# Refining a Two-Helix Interface on an HNH Endonuclease

Target (HNH endonuclease from *Nitrosomonas*): MSRNKTKRGWPDTACCEDCGEYFWPVLRRFSKDVFRCHNCDDAQHKRGHCGACRGNNIPIEGHHVEMHRNNADWIVDVCLNCHAELTERQLTWSTQQSSSRELGLKDMQEIGERRRKWRERNKLTYRA

Starting binder, 64 residues: SDEDFEFLMDAADYNLRRMGLNPDSPEVRRFAARTFERYRAQGKSAVQAFVLMFAEAEKLLRSQ

Here is the predicted structure of the unmutated complex.
């Protein structure tokens, strides 16, 4: 029996068991037995400030806002959860799309805002 | 709003510095804020206004 059937309809069962953060079902790819977000499942990344969700003292890595092929130089540190969601959105970009900067910044703002609203609704704060 | 502007300035911090613009400079901040608000007044979204402001900054530096 699987708790993660599809991306749609993951309201209350799509949060990290360790920290309560909302996550899109990224962990489903790596473990069937544990619903732990990428930030809590990490042992290797340096900790810092996420430029998308504004979480502090969480694992971060560099995200290419416009994808590397479009602009290798616009990089923002984001947490592992935000990076996973941002890169999933980039998979849907058209090569005919000339607005990669606008789309990239919009995705960062939207994903960051959704995660901040989730924290506010669930009384989560910077959990580091 | 001011929150959107600050979010986007933080996201562009590395690139502004690479262009030779100090995002902590009052002069750079004033230019960026005025230009951003000009596009916002035209009905642009926060992201659109920021992208247009950034493009103006790039053009000014390249014309030097």
């Amino acid at each position: 029996m699987s708790r993660n059937k599809t991306k749609r309809g993951w309201p209350d069962t799509a949060c990290c068991e360790d920290c309560g953060e909302y996550f899109w079902p990224v962990l489903r790819r790596f473990s069937k037995d544990v619903f732990r977000c990428h930030n809590c499942d990490d042992a290797q990344h340096k900790r810092g400030h996420c430029g998308a969700c504004r979480g502090n003292n969480i694992p971060i890595e560099g995200h290419h806002v416009e994808m590397h092929r479009n602009n290798a130089d616009w990089i923002v540190d984001v947490c592992l959860n935000c990076h996973a969601e941002l890169t999933e959105r980039q998979l849907t970009w058209s090569t005919q799309q000339s607005s990669s900067r606008e789309l990239g910044l919009k995705d960062m703002q939207e994903i960051g805002e959704r995660r901040r609203k989730w924290r506010e609704r669930n009384k989560l704060t910077y959990r580091a | 709003s001011d929150e959107d502007f600050e979010f986007l300035m933080d996201a562009a911090d590395y690139n502004l510095r690479r262009m030779g613009l100090n995002p902590d400079s009052p002069e750079v901040r004033r230019f960026a804020a005025r230009t951003f608000e000009r596009y916002r007044a035209q009905g642009k979204s926060a992201v659109q206004a920021f992208v247009l402001m950034f493009a103006e900054a790039e053009k000014l530096l390249r014309s030097q």

The target is an HNH endonuclease, a member of a family of enzymes that cut nucleic acids; the sequence may be only one domain of it. All structures and outcomes below are what a prediction model expects, and real binding may differ.

The binder met the target with two of its helices, the first and the third. On helix 1, Phe7 lay against the target's Ala52, Arg54, Met108 and Gln109, while Leu8 covered the target's Leu105. Further along, Ala12 and Asn15 rested on the target's Trp74, and Arg18 paired its charge with the target's Asp73. On helix 3, Val47 and Val51 sat over the target helix that carries Arg101, Glu102, Leu105 and Lys106. Phe54 reached both Trp74 and Arg101, and Glu58 formed a salt bridge with Arg101. The site therefore mixed greasy surface with charges of both signs.

Each candidate below was built from the working design, meaning the best one found up to that point.

## 1. Arg18 to Lys, Phe54 to Tyr

Arg18, on helix 1, packed against the target's Asp73 and formed a salt bridge with it. Phe54, on helix 3, lay against the target's Trp74 and Arg101. The candidate scored above the starting design, and both replacements were carried forward. Lys18 kept the salt bridge but not the packing, and Tyr54 kept both of its neighbors. Positive charge and aromatic character were preserved, but the contacts do not show where the gain came from.

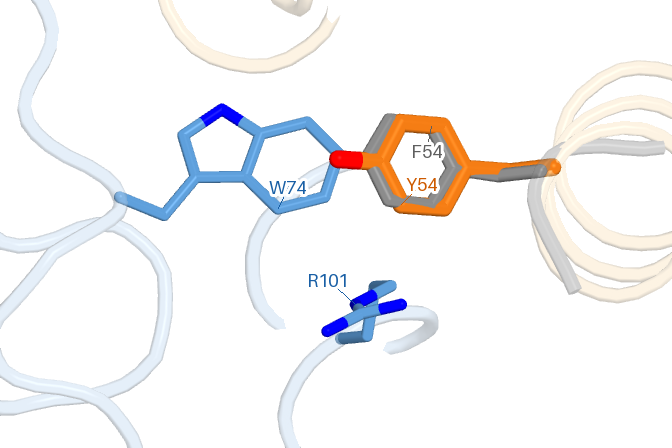
Phe54 to Tyr beside the target's Trp74 and Arg101, with the old side chain gray, the new one orange and the target's residues blue. The close-ups each come from a single predicted structure, whose polar contacts are dashed; the discussion ignores those that don't recur across predictions.

## 2. Tyr14 to Arg, Asn15 to Gln

These neighbors sit on helix 1. Tyr14 only grazed the target's Asp73, whereas Asn15 packed against Trp74. The candidate scored far below the working design, which stayed unchanged. The model could not place this binder with confidence, so there were no new contacts to read. One possibility is that the longer glutamine fitted poorly beside Trp74, though the pair was not separated.

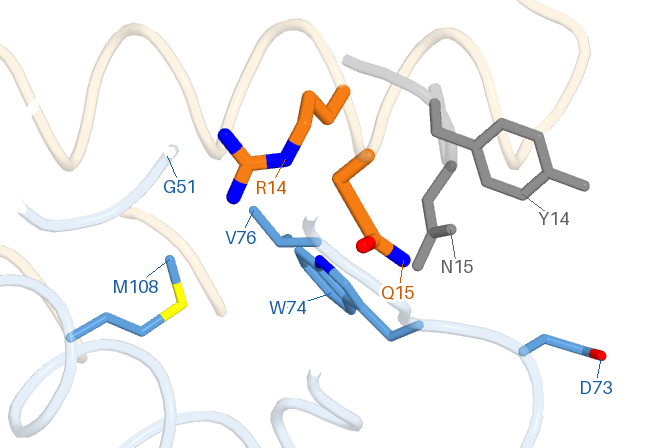
Tyr14 to Arg and Asn15 to Gln, laid onto the earlier pose near the target's Asp73 and Trp74.

## 3. Asp10 to Pro, Tyr14 to Lys

Asp10, on helix 1, formed a salt bridge with the target's Arg54, and Tyr14 again made only light contact with Asp73. This candidate also scored far below the working design, and neither replacement was kept. No reliable placement emerged. Proline carries no charge to offer Arg54, and it often disturbs helices, which may have contributed.

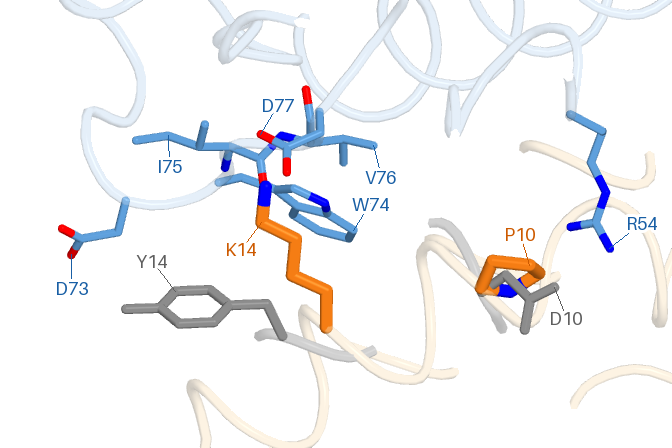
Asp10 to Pro and Tyr14 to Lys, laid onto the earlier pose near the target's Arg54 and Asp73.

## 4. Asn15 to Ala, Arg34 to Glu, Gln48 to Ala

Asn15 packed against the target's Trp74. Gln48, on helix 3, hydrogen-bonded to the target's Glu102 and packed against it, while Arg34, on helix 2, had no steady contact with the target. The result fell far short of the working design, which was retained. The predicted binding position was too uncertain to interpret. Both alanines are smaller than the residues they replaced, and Ala48 cannot form a side-chain hydrogen bond, so lost contact is a plausible cause.

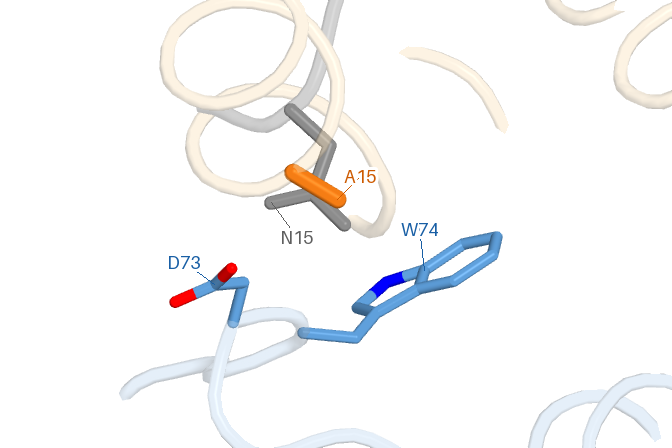
Asn15 to Ala near the target's Asp73 and Trp74.

## 5. Asp4 to Phe, Asp10 to Glu, Glu58 to Gln

All three replaced residues were acidic. Asp4 hydrogen-bonded to the target's Gln109, Asp10 paired with Arg54, and Glu58, on helix 3, paired with Arg101. The candidate scored far below the working design, so the three acids stayed. Again the model gave no trustworthy arrangement. Glutamine is uncharged and could not have kept the salt bridge to Arg101, which may be part of the explanation.

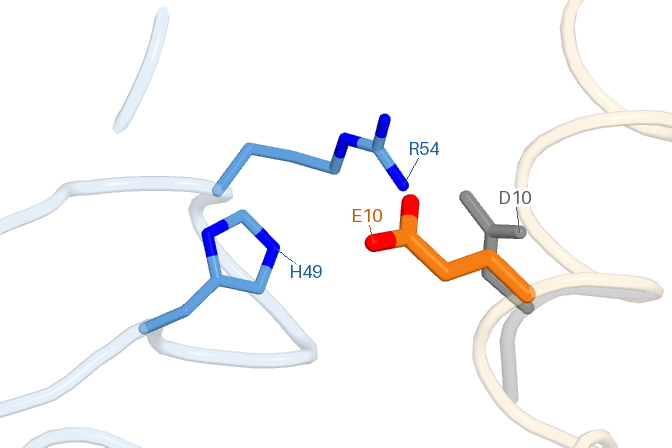
Asp10 to Glu, laid onto the earlier pose near the target's His49 and Arg54.

## 6. Phe7 to Leu, Val47 to Ala, Phe50 to His

Phe7 packed against the target's Ala52, Arg54, Met108 and Gln109. Val47 covered Glu102, Leu105 and Lys106, and Phe50 lightly touched Leu105. The outcome was a large drop, and the working design stood. The binder had no settled position in the model. Each replacement reduced the size or greasiness of a side chain, which probably weakened the nonpolar part of the interface.

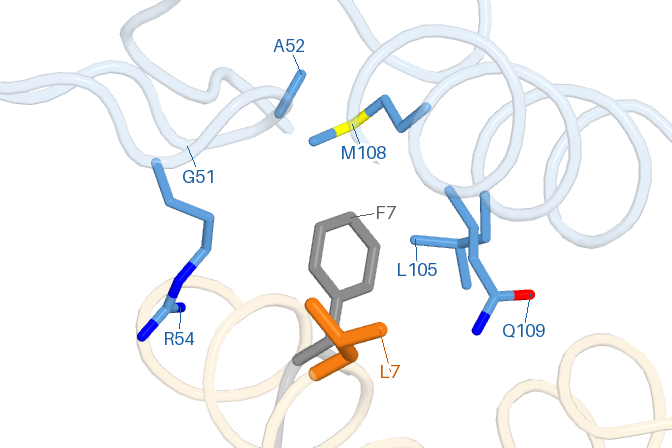
Phe7 to Leu, laid onto the earlier pose near the target's Ala52, Arg54, Met108 and Gln109.

## 7. Leu8 to Gln, Asn15 to Gln, Leu52 to Asp

Leu8 packed against the target's Leu105, and Asn15 against Trp74. Leu52, on helix 3, had no steady target contact. This candidate too scored far below the working design, and nothing was carried forward. No dependable contacts could be assigned. Putting polar glutamine opposite greasy Leu105 is one likely cost, although the other two replacements may have mattered as much.

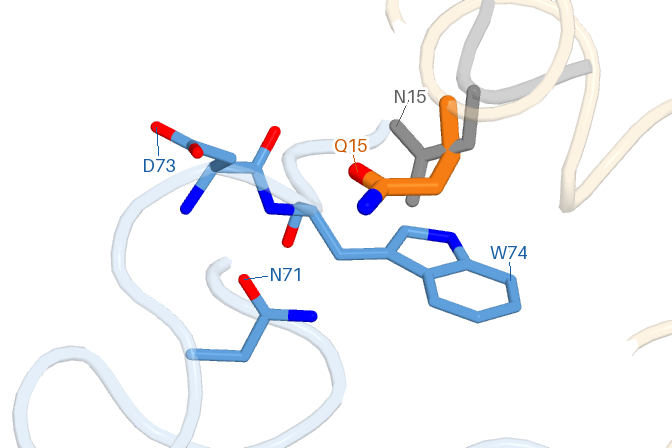
Asn15 to Gln near the target's Asn71, Asp73 and Trp74.

## 8. Phe7 to Val, Tyr14 to Thr, Lys18 to His

Phe7 held its place against the target's Ala52, Arg54, Met108 and Gln109; Tyr14 skimmed Asp73; Lys18 formed a salt bridge with Asp73. The candidate scored far below the working design, which remained in place, but here the contacts could be read. Val7 made only light contact with several residues, and His18 merely brushed Asp73. The side chain of Thr14 gained a hydrogen bond to the backbone of Ile75, and Asp10 gained one to His49, while Ala12 and Tyr54 lost their packing against Trp74. Valine is much smaller than phenylalanine, which probably explains the looser fit at position 7.

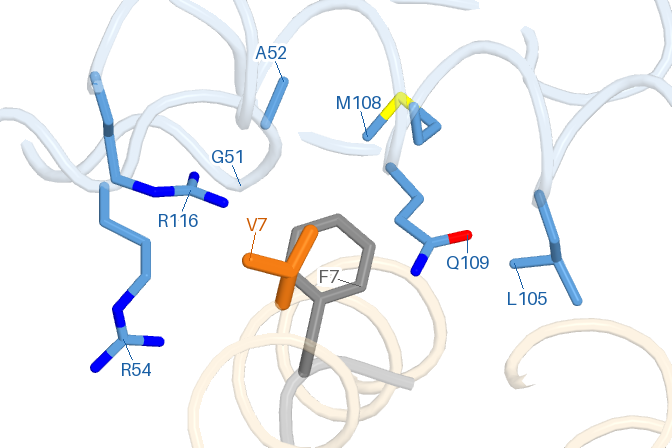
Phe7 to Val near the target's Ala52, Arg54, Met108 and Gln109.

## 9. Asn15 to Pro, Ala55 to Asp, Leu61 to Val

Asn15 packed against the target's Trp74. Ala55 and Leu61, both on helix 3, had no steady contact with the target. The candidate scored above the working design, and all three replacements were carried forward. Pro15 still packed against Trp74, Asp55 formed a new salt bridge with Arg101, and Lys18 now packed against Asp73 as well as pairing with it. Val61 remained out of contact. The added negative charge facing Arg101 is the clearest candidate for the gain, though it was not tested alone.

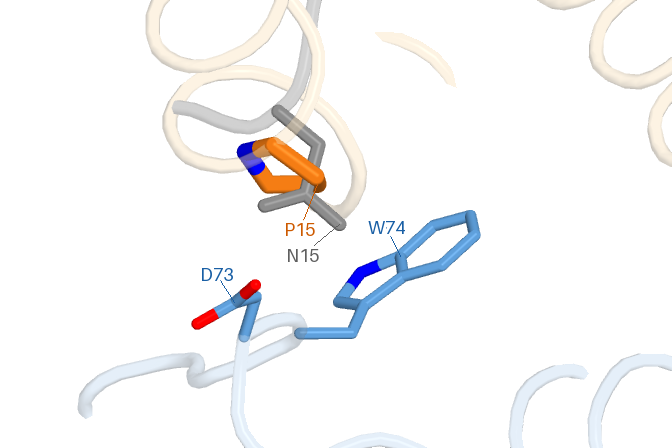
Asn15 to Pro near the target's Asp73 and Trp74.

## 10. Lys18 to Leu, Asp55 to Ala

Lys18 packed against the target's Asp73 and formed a salt bridge with it, and Asp55 formed one with Arg101. The candidate scored below the working design, a plain loss rather than a large one, and both charged residues were kept. Leu18 still packed against Asp73, but Ala55 had no steady target contact. Two salt bridges had gone, and that shared loss of charge pairing fits the result.

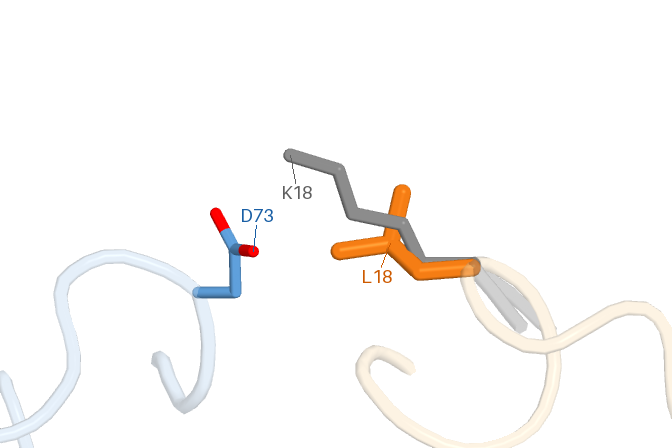
Lys18 to Leu beside the target's Asp73.

## 11. Gln48 to Ile, Phe50 to Asn

Both positions are on helix 3. By this stage Gln48 made only slight contact with the target's Glu102, and Phe50 slight contact with Trp74 and Leu105. The candidate scored far below the working design, which did not change. The model reached no firm binding arrangement. Asparagine is a poor substitute for an aromatic ring near Trp74 and Leu105, but such light starting contacts do not fully explain so large a drop.

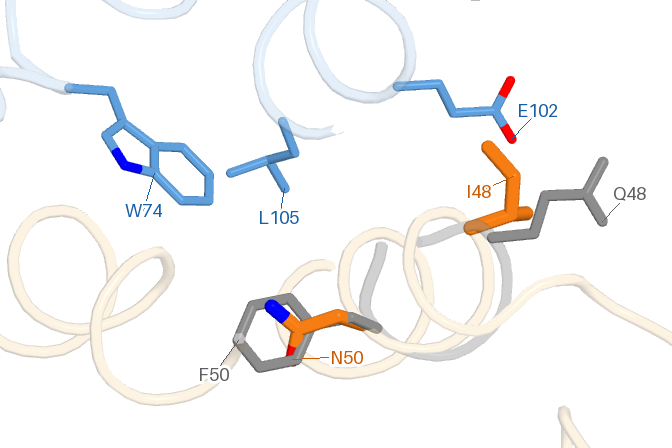
Gln48 to Ile and Phe50 to Asn, laid onto the earlier pose near the target's Trp74, Glu102 and Leu105.

## 12. Ala11 to Leu, Tyr14 to Met, Val51 to Trp

The backbone of Ala11 hydrogen-bonded to the target's Trp74. Tyr14 now packed against Asp73, and Val51, on helix 3, packed against Arg101 and Glu102. The candidate scored far below the working design, and none of its replacements survived. Its binding position could not be resolved. Leucine and tryptophan are larger than the residues they replaced, so crowding is a reasonable suspicion.

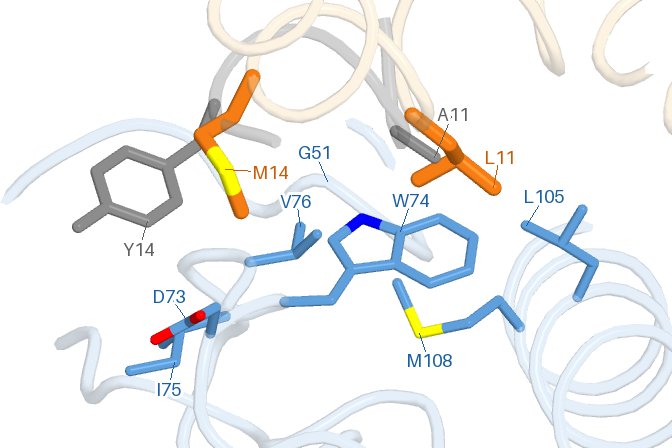
Ala11 to Leu and Tyr14 to Met near the target's Asp73, Trp74 and Ile75.

## 13. Asp4 to Glu, Phe7 to Ile, Ala11 to Ser

Asp4 hydrogen-bonded to the target's Gln109, Phe7 packed against Ala52, Met108 and Gln109, and the backbone of Ala11 hydrogen-bonded to Trp74. The result was again far below the working design, which was kept. Glu4 only grazed Gln109, and Ile7 packed against Arg54 instead of its former neighbors. Ser11 retained the backbone hydrogen bond, and Phe50 gained packing against Trp74. Isoleucine is smaller than phenylalanine and has no ring, so it probably could not cover the same surface.

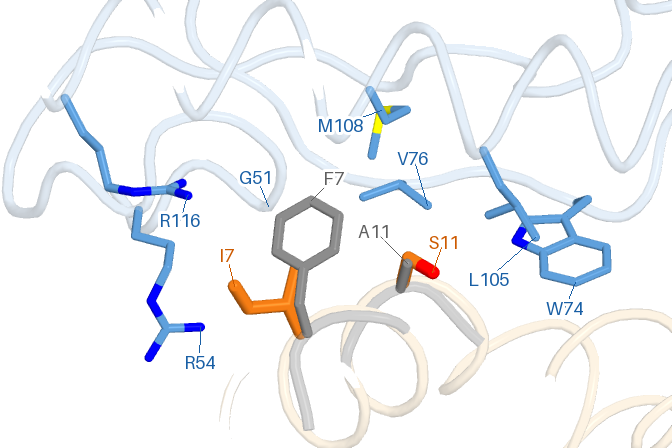
Phe7 to Ile and Ala11 to Ser near the target's Arg54, Trp74 and Met108.

## 14. Leu8 to Phe, Tyr14 to Arg, Arg34 to Glu

Leu8 packed against the target's Leu105 and Tyr14 against Asp73, while Arg34 had no steady target contact. The candidate scored above the working design, and all three replacements were carried forward. Phe8 covered Gln109 as well as Leu105. Arg14 packed against Ile75 and formed a salt bridge with Asp77, and Glu34 stayed out of contact. Opposite charges at Arg14 and Asp77 offer a likely reason, shared perhaps with the larger Phe8. Arg14 had also appeared in the second candidate, alongside Gln15, so its value may depend on its surroundings.

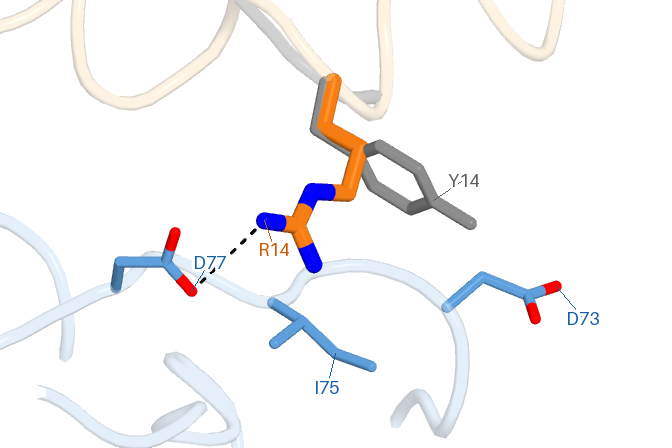
Tyr14 to Arg near the target's Asp73, Ile75 and Asp77.

## 15. Ala12 to Phe, Pro15 to Phe, Val51 to Lys

Ala12 and Pro15 both packed against the target's Trp74, and Val51 against Arg101 and Glu102. The candidate scored far below the working design, which was retained. Phe12 made only slight contact with Trp74, while Phe15 packed against both Asp73 and Trp74. Lys51 kept its two neighbors. Elsewhere, Met19 packed against Asp73 and Tyr54 hydrogen-bonded to Asn71, but Val47 lost Leu105. The bulkier Phe12 touched Trp74 less than alanine had, which suggests a poor fit.

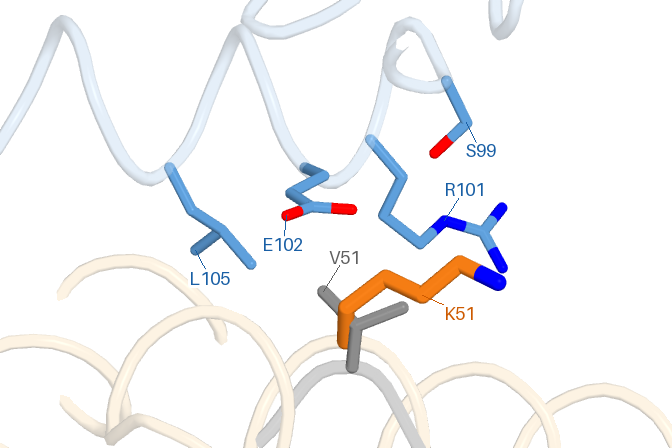
Val51 to Lys near the target's Arg101, Glu102 and Leu105.

## 16. Glu3 to Asn, Phe8 to Met, Lys18 to Glu

Glu3, on helix 1, lightly touched the target's Arg54. Phe8 packed against Leu105 and Gln109, and Lys18 both packed against Asp73 and paired with it. The candidate scored far below the working design, so all three original residues stayed. Asn3 had no steady contact, Met8 kept only Leu105, and Glu18 scarcely met Asp73. Arg14 also lost its salt bridge with Asp77. Placing a negative Glu18 near negative Asp73 would be expected to cause repulsion.

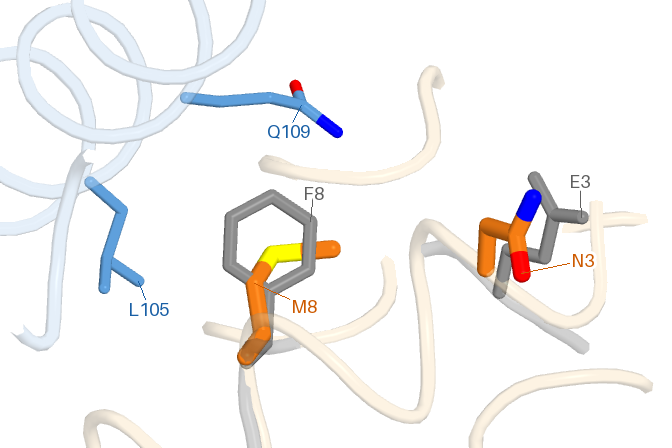
Phe8 to Met and Glu3 to Asn near the target's Leu105 and Gln109.

## 17. Phe8 to Leu, Pro15 to Asn, Tyr54 to Phe

Each replacement restored a residue from the starting design. Phe8 packed against the target's Leu105 and Gln109, Pro15 against Trp74, and Tyr54 against Trp74 and Arg101. The candidate scored plainly below the working design, and none was adopted. Leu8 lost Gln109, whereas Asn15 and Phe54 kept their predecessors' contacts. Gln48 gained a hydrogen bond and packing with Glu102. The side chain of Lys18 hydrogen-bonded to the backbone of Asp73 but lost its packing and salt bridge there, and that lost charge pairing may account for part of the decline.

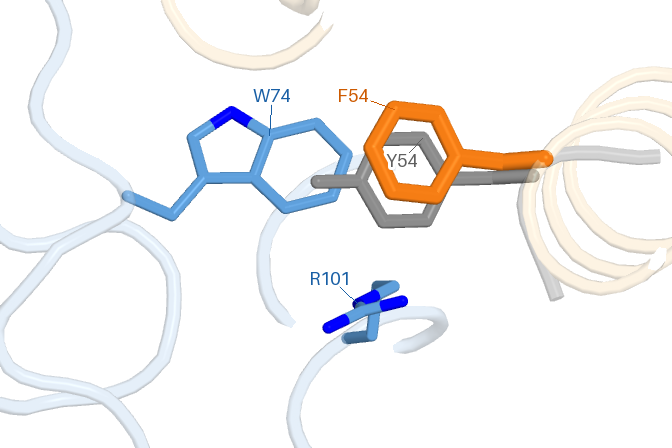
Tyr54 to Phe beside the target's Trp74 and Arg101.

## 18. Phe7 to Tyr, Ala12 to Arg, Pro15 to Trp

Phe7 packed against the target's Ala52, Met108 and Gln109, and Ala12 and Pro15 both packed against Trp74. The candidate scored far below the working design, which stood unchanged. Once more, no confident placement was obtained. Arginine and tryptophan are much bulkier than alanine and proline, so crowding around Trp74 is a fair inference, but the three effects cannot be separated.

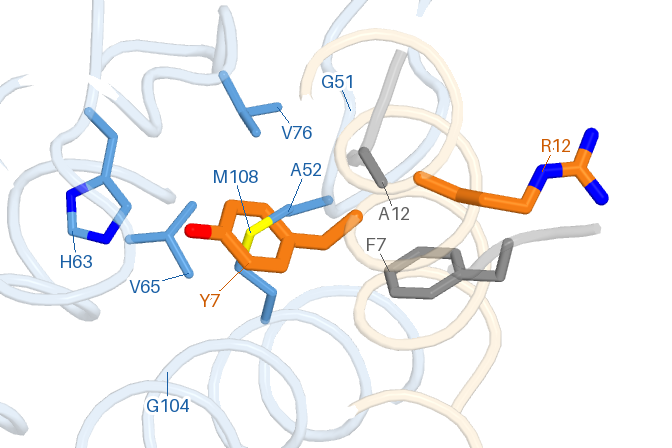
Phe7 to Tyr and Ala12 to Arg, laid onto the earlier pose near the target's Ala52 and Met108.

## The final design

The best design overall was the candidate from section 14. It carried Phe8, Arg14, Pro15, Lys18, Glu34, Tyr54, Asp55 and Val61 in place of the starting residues, and it was predicted to score far above the starting design.

Final binder: SDEDFEFFMDAADRPLRKMGLNPDSPEVRRFAAETFERYRAQGKSAVQAFVLMYDEAEKLVRSQ

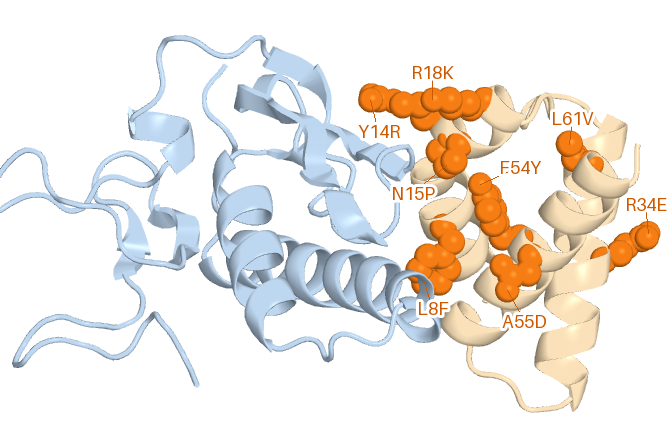
The whole final complex, with the target pale blue, the binder pale orange and the side chains that differ from the start shown as orange spheres.

## What this target wants from a binder

The predictions favor a greasy core flanked by well-matched charges. At position 7, phenylalanine suited the surface around the target's Ala52, Met108 and Gln109; leucine, valine, isoleucine and tyrosine all appeared in candidates that scored far lower, though never alone. Position 8 calls for a nonpolar side chain over Leu105. Phenylalanine was in the best design, leucine served earlier, and glutamine and methionine appeared only in losing groups.

Around the target's Trp74, the predictions favor alanine at positions 11 and 12 and proline at 15, with an aromatic residue at 54. Larger residues at 11, 12 or 15 appeared only in candidates that fell far behind. On helix 3, valine at 47 and 51 and phenylalanine at 50 are the safer choices, since every change there came with a large loss, always in company.

Charge should oppose charge. Lysine at 18 suits Asp73, and leucine, histidine and glutamate there all accompanied losses. Arginine at 14 can reach Asp77, though it also featured in one failed pairing. Acids at 55 and 58 suit Arg101, and aspartate is favored at 4 and 10, near Gln109 and Arg54. What to avoid is trimming the greasy core, crowding Trp74, or removing or reversing these charges. Because most replacements were tried together, these are preferences to test, not settled rules.